Side-chain chemistry of a minibinder against a Streptomyces N-acetyltransferase

The site considered here, on an N-acetyltransferase from Streptomyces, mixes exposed strand edges and nonpolar side chains with charged residues. A binder must satisfy backbone hydrogen bonds and cover the nonpolar surface without stranding charges away from water. All structures and outcomes below come from computational prediction and may not reflect real binding.

Target sequence: MATDTGASRRLDQRFRVAEDGWGIAAAYTHARPASHHPDLRVPPGTACRYLLMLGIAARYRKQGGKFADEVLLDALYDMLEREPNHESVAVFARVDRHNLPSQKMLRRIGFQQVIPGTPERRLGWWLLTVDR

Starting 79-residue minibinder: MSKPDTYRFRDAEVTFKLVKVSDGVKIYEFEFGDYRIYIELDGDRVRLYAQRKDSDEEEELDNLSTLDPEDEDELLSPD

A model of the two together, with the target as the first chain:
């Protein structure tokens, strides 16, 4: 049985999928945070969303990040659409410090690493504030 | 490769079926058209892959490791 979580409705979790002629080309999910991370601060009146997961098919890897960038931009636009009562959305992502392609994608789009990954805590935190 | 030429993003229902919990690994499954899409959580690692319903072949997606374990319990677990 597929299970539906009340948290996904309360937190407005979105799941978006793109299919091309070969199969699944990309997918992503994002949601409002369940709790605020104590070391991460956003201005009052700014919405907050986590980019929980974003994936692209391997057939798109070698294109200088062009497709990955398009997918990430689609996710950012969807986040803005889901927060119509805010002028800005602070978008957070956690990325393994060894996942260099993902870090390069985030940096190309304009994310800043606000908490670096370490050997003890491999997921670093990345932030982009998107204005409407 | 551009959005208009070969693909369109579509909303998927946010429903997940927990299909494996073993040795610290959790796998969630949801369906999208002719595919099953899987989220595999193994500590701080996240894999995202898809499989056609009529095939045993998996198609891995490159992914961000973005899930916080605390958010996982709230967002991917059944109510």
């Amino acid at each position: 049985m597929a299970t539906d979580t009340g948290a996904s409705r309360r937190l407005d979790q979105r799941f978006r999928v793109a299919e091309d002629g070969w199969g699944i080309a990309a997918a992503y999910t994002h949601a409002r945070p369940a709790s605020h991370h104590p070391d991460l601060r956003v201005p009052p009146g700014t919405a907050c969303r986590y980019l929980l997961m974003l994936g692209i098919a391997a057939r798109y890897r070698k294109q200088g990040g062009k497709f990955a960038d398009e997918v990430l931009l689609d996710a950012l636009y969807d986040m803005l659409e889901r927060e119509p009562n805010h002028e800005s959305v602070a978008v957070f992502a956690r990325v393994d410090r060894h996942n260099l392609p993902s870090q390069k994608m985030l940096r190309r789009i304009g994310f800043q690493q606000v908490i670096p990954g370490t050997p003890e805590r491999r997921l670093g935190w990345w932030l982009l504030t998107v204005d409407r | 490769m551009s959005k208009p030429d070969t693909y369109r993003f579509r909303d998927a229902e946010v429903t997940f079926k927990l299909v494996k919990v073993s040795d610290g690994v959790k796998i969630y499954e949801f369906e999208f058209g002719d595919y099953r899409i899987y989220i595999e959580l193994d500590g701080d690692r996240v894999r995202l892959y898809a499989q056609r319903k009529d095939s045993d072949e998996e198609e891995e997606l490159d992914n961000l490791s973005t899930l916080d374990p605390e958010d996982e319990d709230e967002l991917l677990s059944p109510d």

Each variant is built on, and compared with, the template, meaning the best design up to that point. Binder residues are identified by position, whereas labels such as F15 always denote target residues.

The first variant combines F to Y at position 9, A to P at 12 and F to M at 16. The strand phenylalanine at 9 lies against target R16, V17, A18, A26, Y28, V71 and D74. Loop positions 12 and 16 touch F15, the former also pairing with its backbone. The predicted grip is looser than before. Tyrosine only grazes the target, and both contacts with F15 disappear. Proline lacks an amide hydrogen, which may disrupt the pairing.

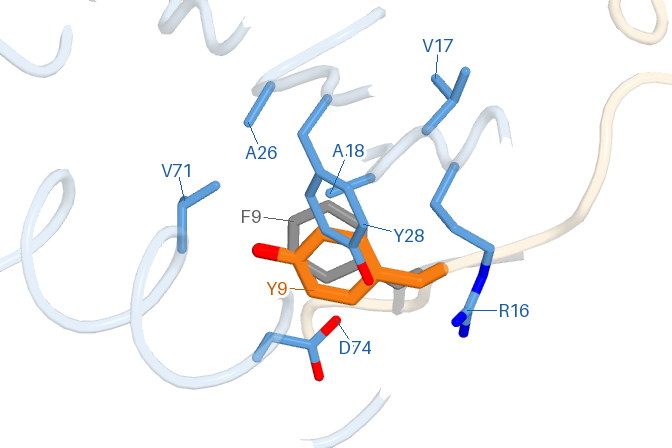
F to Y at position 9 near target V17, A18 and V71, with the old side chain gray, the new one orange and target residues blue. The close-ups each come from a single predicted structure, whose polar contacts are dashed; the text counts only contacts that most of the models share.

The next mutations are Y to H at position 7, F to I at 9 and D to E at 44. The loop tyrosine touches A18, D20 and F67 and hydrogen-bonds to E70, position 9 covers its broad patch, and the loop aspartate brushes R122. Under these changes, the interface is expected to weaken. Histidine holds no lasting contact and isoleucine reaches only R16, A18 and D74. A new salt bridge from 44 to R122 apparently cannot offset the lost aromatic surface.

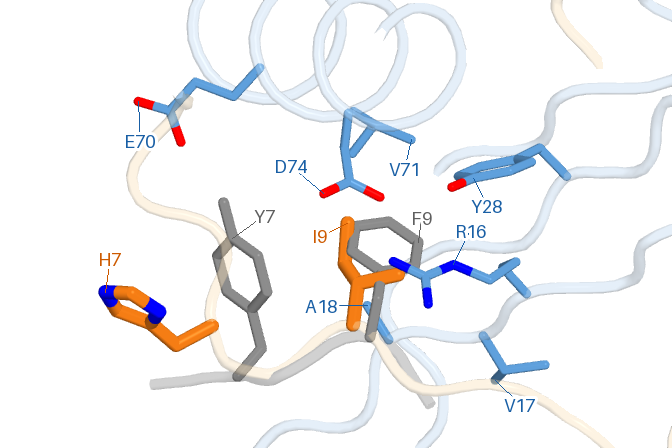
F to I at position 9 and Y to H at 7, near target A18, E70 and V71.

A to V at position 12 is paired with L to T at 64. The alanine adjoins F15, while the strand leucine pairs with the L54 backbone and touches L51, L54, S102 and M105. The computed verdict is unfavorable. Valine adds contact with V17, and threonine keeps the pairing and hydrogen-bonds to S102 but leaves L51 and M105. A polar, β-branched residue may suit this largely nonpolar recess poorly.

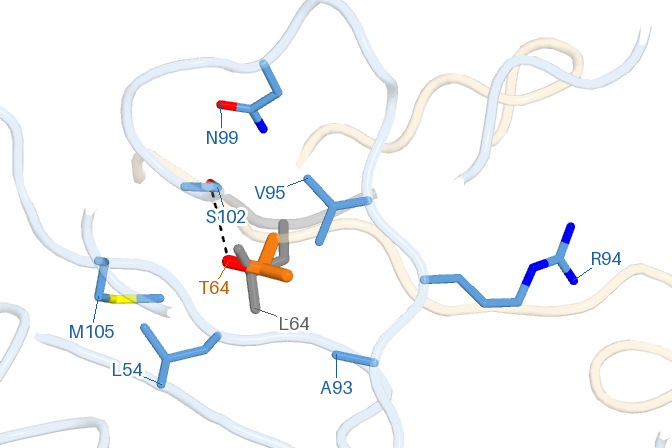
L to T at position 64, near target L54, S102 and M105.

F to T at position 16, E to Y at 60 and D to Y at 62 follow. Position 16 touches F15, loop position 60 skims I56 to A58, and the strand aspartate pairs with the I56 backbone and forms a salt bridge with R61. The prediction is essentially no change in binding, so the template stays. Threonine leaves F15 and position 60 remains peripheral. Tyrosine at 62 lies against I56, R61 and P101, perhaps compensating for the salt bridge.

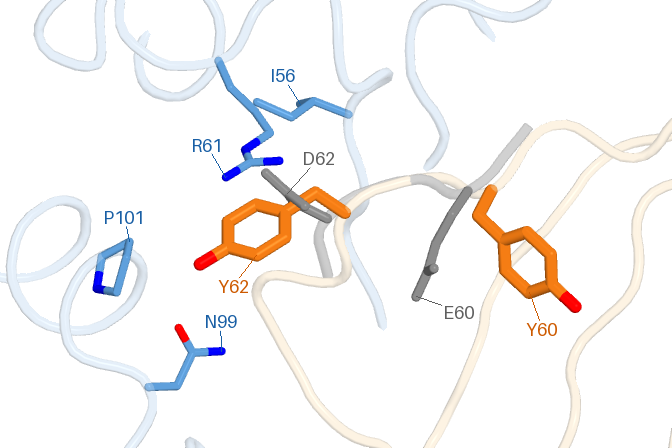
D to Y at position 62 and E to Y at 60, near target I56, R61 and P101.

Another variant carries Y to N at position 35, L to P at 64 and T to S at 66. The strand tyrosine covers E19, G23 and I24, the leucine pairs with L54, and the loop threonine hydrogen-bonds to the backbones of L51, L52 and R94. Its modelled grip is looser. Asparagine hydrogen-bonds to E19, but serine disengages and proline trades the L54 pairing for a bond to N99. Disruption of this strand edge is a likely cause.

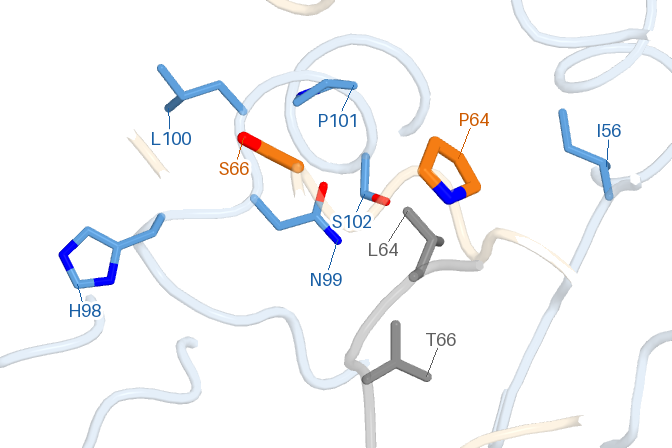
L to P at position 64 and T to S at 66, with the old binder laid onto the new pose near target I56, N99 and S102.

F to D at position 32 accompanies D to P at 68. The strand phenylalanine rests on V17 and I24, and the loop aspartate forms a salt bridge with R94. With both mutations, the predicted interface becomes weaker. The binder shifts, position 32 retains only V17, and the R94 bridge is gone. Losing that ion pair and placing a charge beside nonpolar residues could both contribute.

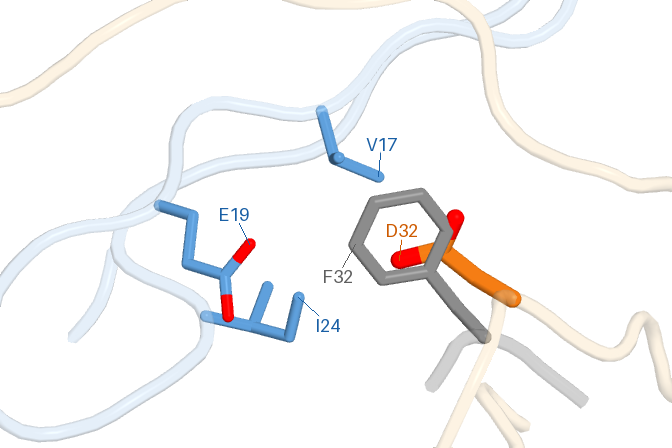
F to D at position 32, near target V17, E19 and I24.

K to F at position 17 is combined with D to W at 62. The strand lysine has no stable target contact, while the aspartate bridges to R61. For predicted binding, the verdict is unfavorable. Phenylalanine reaches T3, and tryptophan covers I56, R61 and P101 much as tyrosine did. Peripheral contacts with Q13, F15 and D20 loosen elsewhere, but the contacts do not single out a cause.

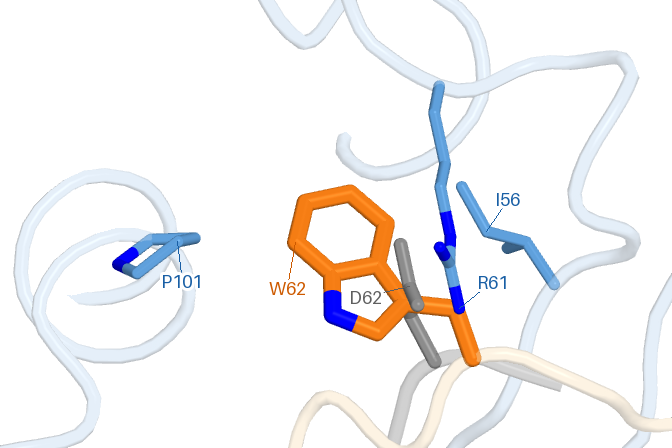
D to W at position 62, near target I56, R61 and P101.

Y to N at position 35 returns, now with L to A at 64. The tyrosine lies over E19, G23 and I24, and the leucine reaches L51, L54, S102 and M105. The result is a better predicted binder, which becomes the template. Asparagine hydrogen-bonds to E19 while staying against G23 and I24, and alanine preserves the L54 pairing. Leucine's bulk thus appears dispensable, although neither mutation can be credited alone.

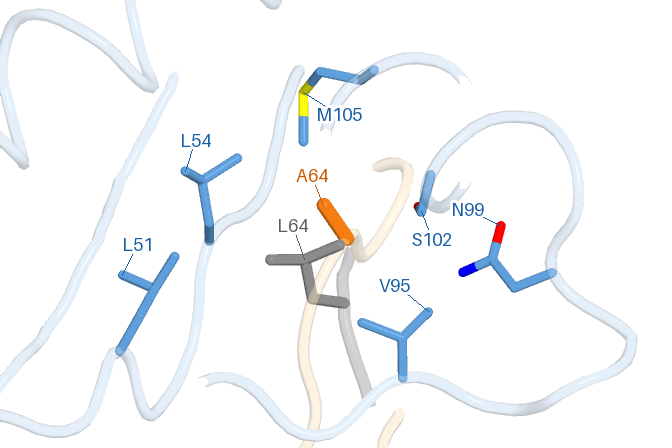
L to A at position 64, near target L51, L54 and M105.

The next variant introduces A to N at position 64 and E to S at 74. The alanine sits against L54, and the helical glutamate touches L11 and A34. The expected grip is looser than the template's. Asparagine keeps the pairing and reaches S102, whereas serine loses contact. Serine may be too short, or asparagine, like threonine, too polar for position 64.

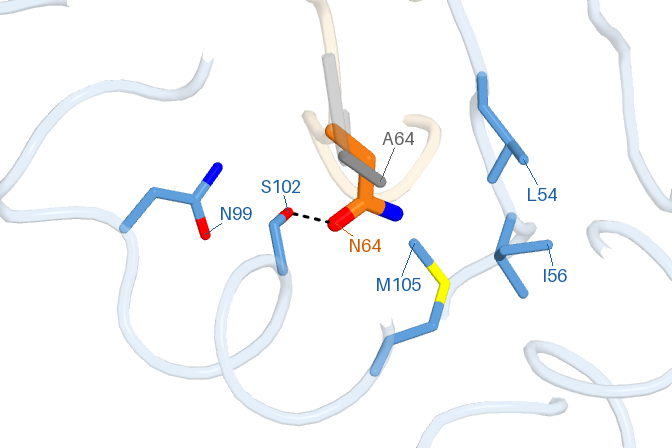
A to N at position 64, near target L54, S102 and M105.

N to L at position 63 comes with L to V at 75. The strand asparagine makes a backbone-mediated hydrogen bond with N99, and the helical leucine touches Q13 and L52. Under this pair, the interface is predicted to become much stronger, and both are carried forward. Leucine at 63 keeps the N99 bond and meets M53, while valine retains L52. Position 65 also pairs with L54 and position 67 reaches M53, suggesting that burial of the methionine accompanies a better-seated strand.

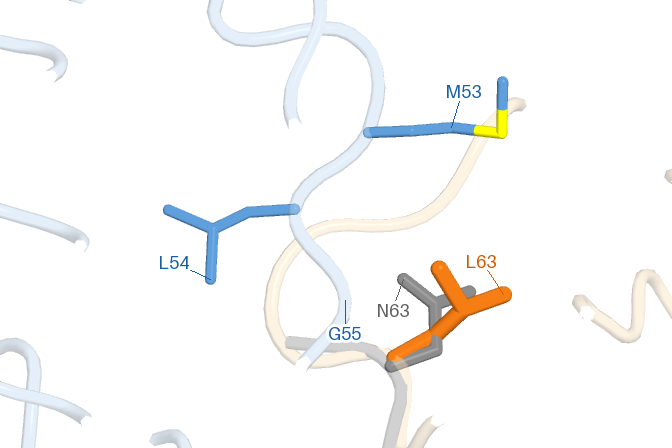
N to L at position 63, near target M53, L54 and G55.

The following mutations are E to W at position 13, F to V at 32 and S to V at 65. The loop glutamate grazes F15, the phenylalanine touches V17 and E19, and the strand serine pairs with L54 and contacts L51 and M53. The modelled verdict is favorable, and all three enter the template. Tryptophan meets D4, position 32 keeps V17, and valine at 65 nestles among L51, M53, L54 and A93. This nonpolar fit may contribute, as may new pairing between position 8 and E19, even though position 9 leaves R16, V17 and A26.

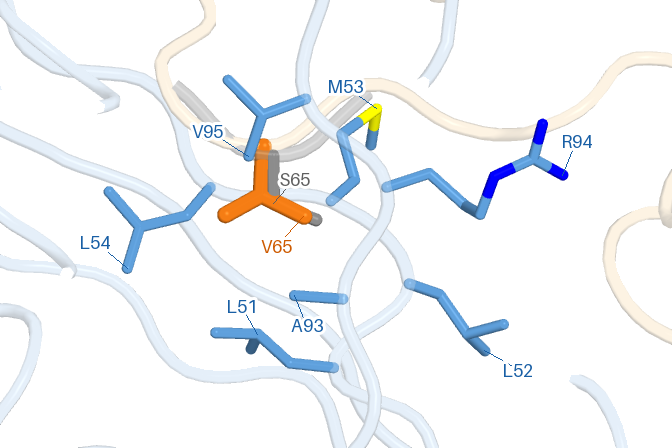
S to V at position 65, near target L51, M53, L54 and A93.

E to F at position 59, in a loop, and D to N at 62 replace residues that form salt bridges with R59 and R61, respectively. The prediction is a far worse binder. No reliable bound arrangement emerges, so new contacts cannot be assigned. Removing both acids opposite these arginines is a plausible cause.

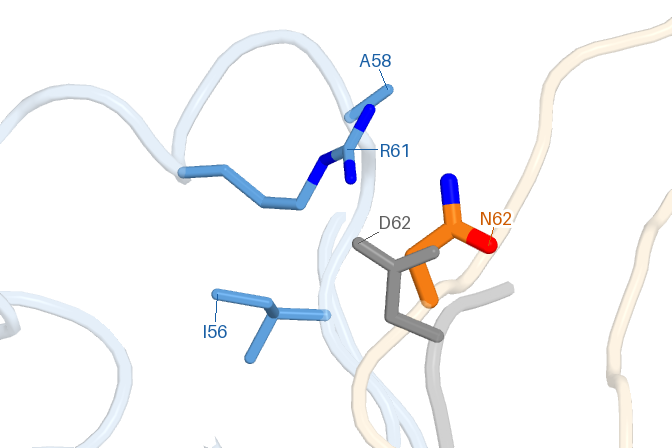
D to N at position 62, near target I56, A58 and R61.

Next come W to Q at position 13, F to Y at 30 and R to H at 52. The tryptophan touches D4, the strand phenylalanine rests on F15, and the strand arginine skims G21 to G23. The computed grip is far looser. Glutamine leaves D4, tyrosine stays on F15, and histidine makes no steady contact. These modest differences do not explain so large a decline.

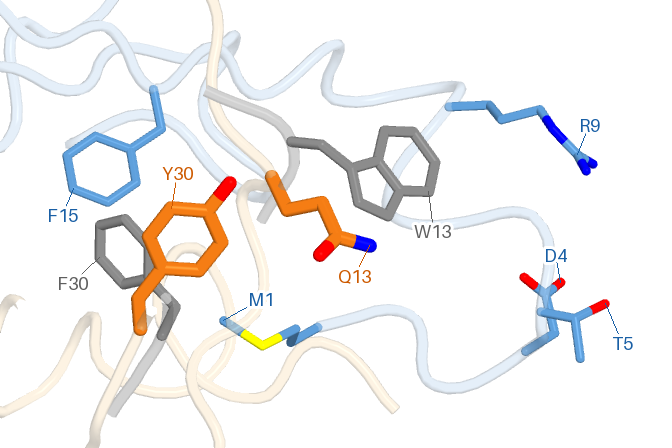
W to Q at position 13 and F to Y at 30, near target D4 and F15.

R to M at position 52 is tested with D to Y at 62. The arginine again skims the loop around W22, and the aspartate bridges to R61. Under these mutations, the interface is expected to weaken. Methionine remains marginal, while tyrosine touches R61 and hydrogen-bonds to N99. The lost salt bridge may matter, but the same tyrosine appeared in a neutral variant, so position 52 is also suspect.

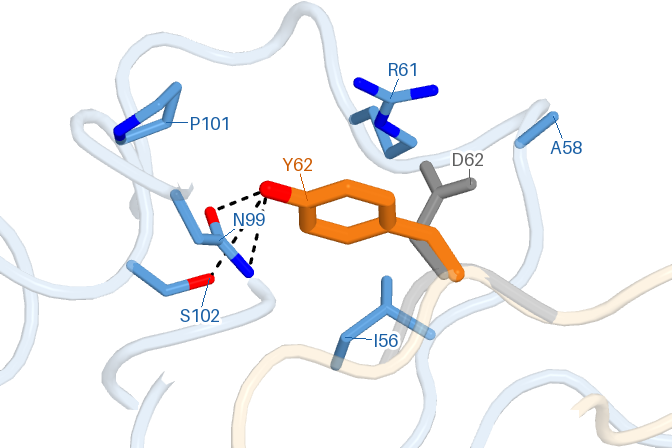
D to Y at position 62, near target I56, R61 and N99.

D to E at position 71 and E to L at 72, both helical, join D to N at 79. The aspartate at 71 hydrogen-bonds to H36 and H37, and the others have no persistent contacts. The predicted verdict is unfavorable. Glutamate turns to R94, leucine reaches M53, asparagine grazes T5, and position 74 loses its salt bridge with R10. The helix's original polar contacts may be worth more than their replacements.

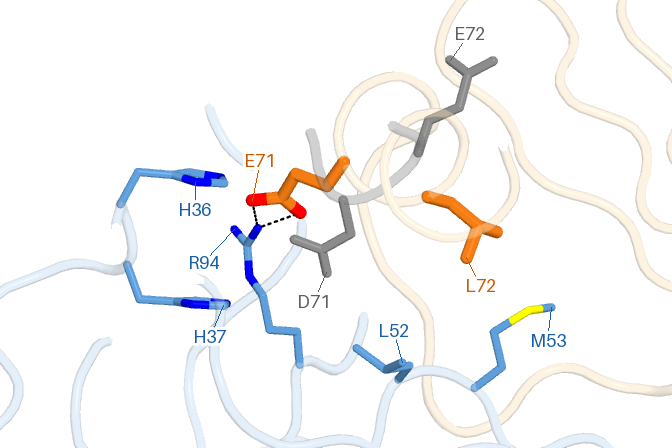
D to E at position 71 and E to L at 72, near target H36, H37, M53 and R94.

N to D at position 35 is coupled with L to V at 63, where the template touches I24 and M53, respectively. The model gives a worse binder. Both contacts survive, but aspartate brings a negative charge close to E19. Repulsion is a likely factor, and the shorter valine may cover M53 less well.

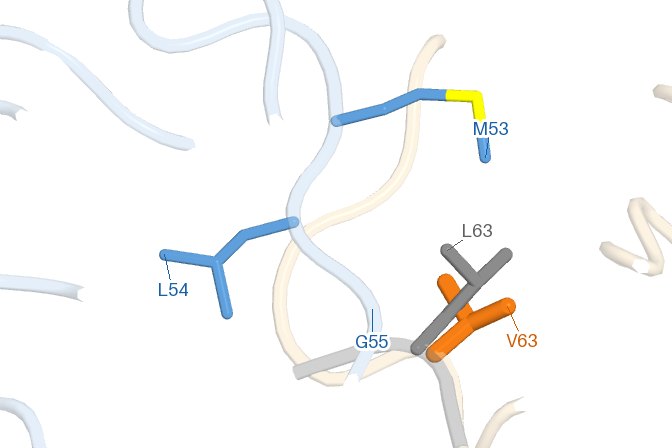
L to V at position 63, near target M53, L54 and G55.

W to Y at position 13 and V to S at 14 alter loop residues that touch D4 and F15, respectively. The predicted grip is no tighter or looser than before, and the template is retained. Neither new residue holds a steady contact, suggesting that these side chains contribute little, although a new contact between position 37 and F15 may compensate.

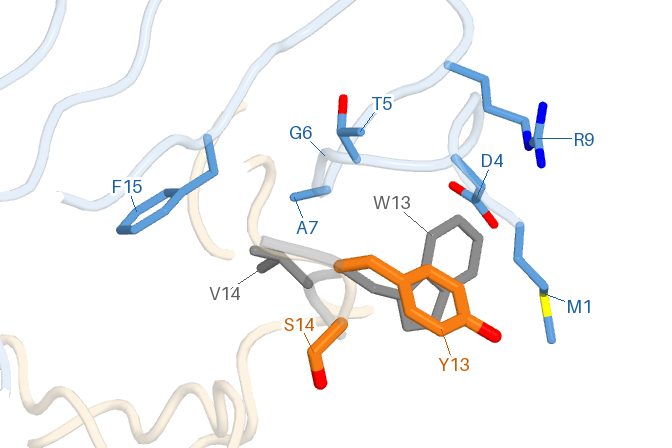
V to S at position 14 and W to Y at 13, near target D4 and F15.

The best design is therefore the template carrying W at position 13, V at 32, N at 35, L at 63, A at 64, V at 65 and V at 75. It is predicted to bind far better than the starting design, with a confidently modelled interface.

Final sequence: MSKPDTYRFRDAWVTFKLVKVSDGVKIYEFEVGDNRIYIELDGDRVRLYAQRKDSDEEEELDLAVTLDPEDEDEVLSPD

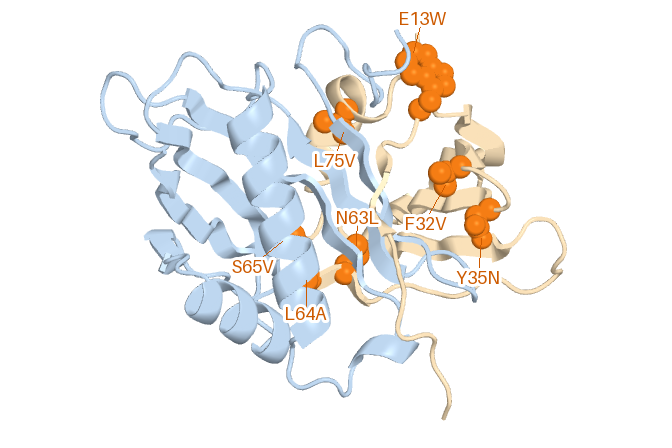
The final complex, with the target pale blue, the binder pale orange and side chains that differ from the start as orange spheres.

Although the mutations were never tested singly, the predictions favor a binder that pairs with two target strand edges: positions 8 to 12 along F15 to E19, and positions 62 to 67 along L52 to I56. They favor tyrosine at 7 and phenylalanine at 9 near F67, A18 and V71, leucine at 63 over M53, a small nonpolar residue at 64, and valine at 65 among L51, L54 and A93. Around this core, they favor acids at 59, 62, 68 and 74 facing R59, R61, R94 and R10, aspartate at 71 beside H36 and H37, and neutral asparagine at 35. They argue against proline in the paired segments, polar residues at 64, acids at 32 or 35, and removing the partners of R59 and R61 together.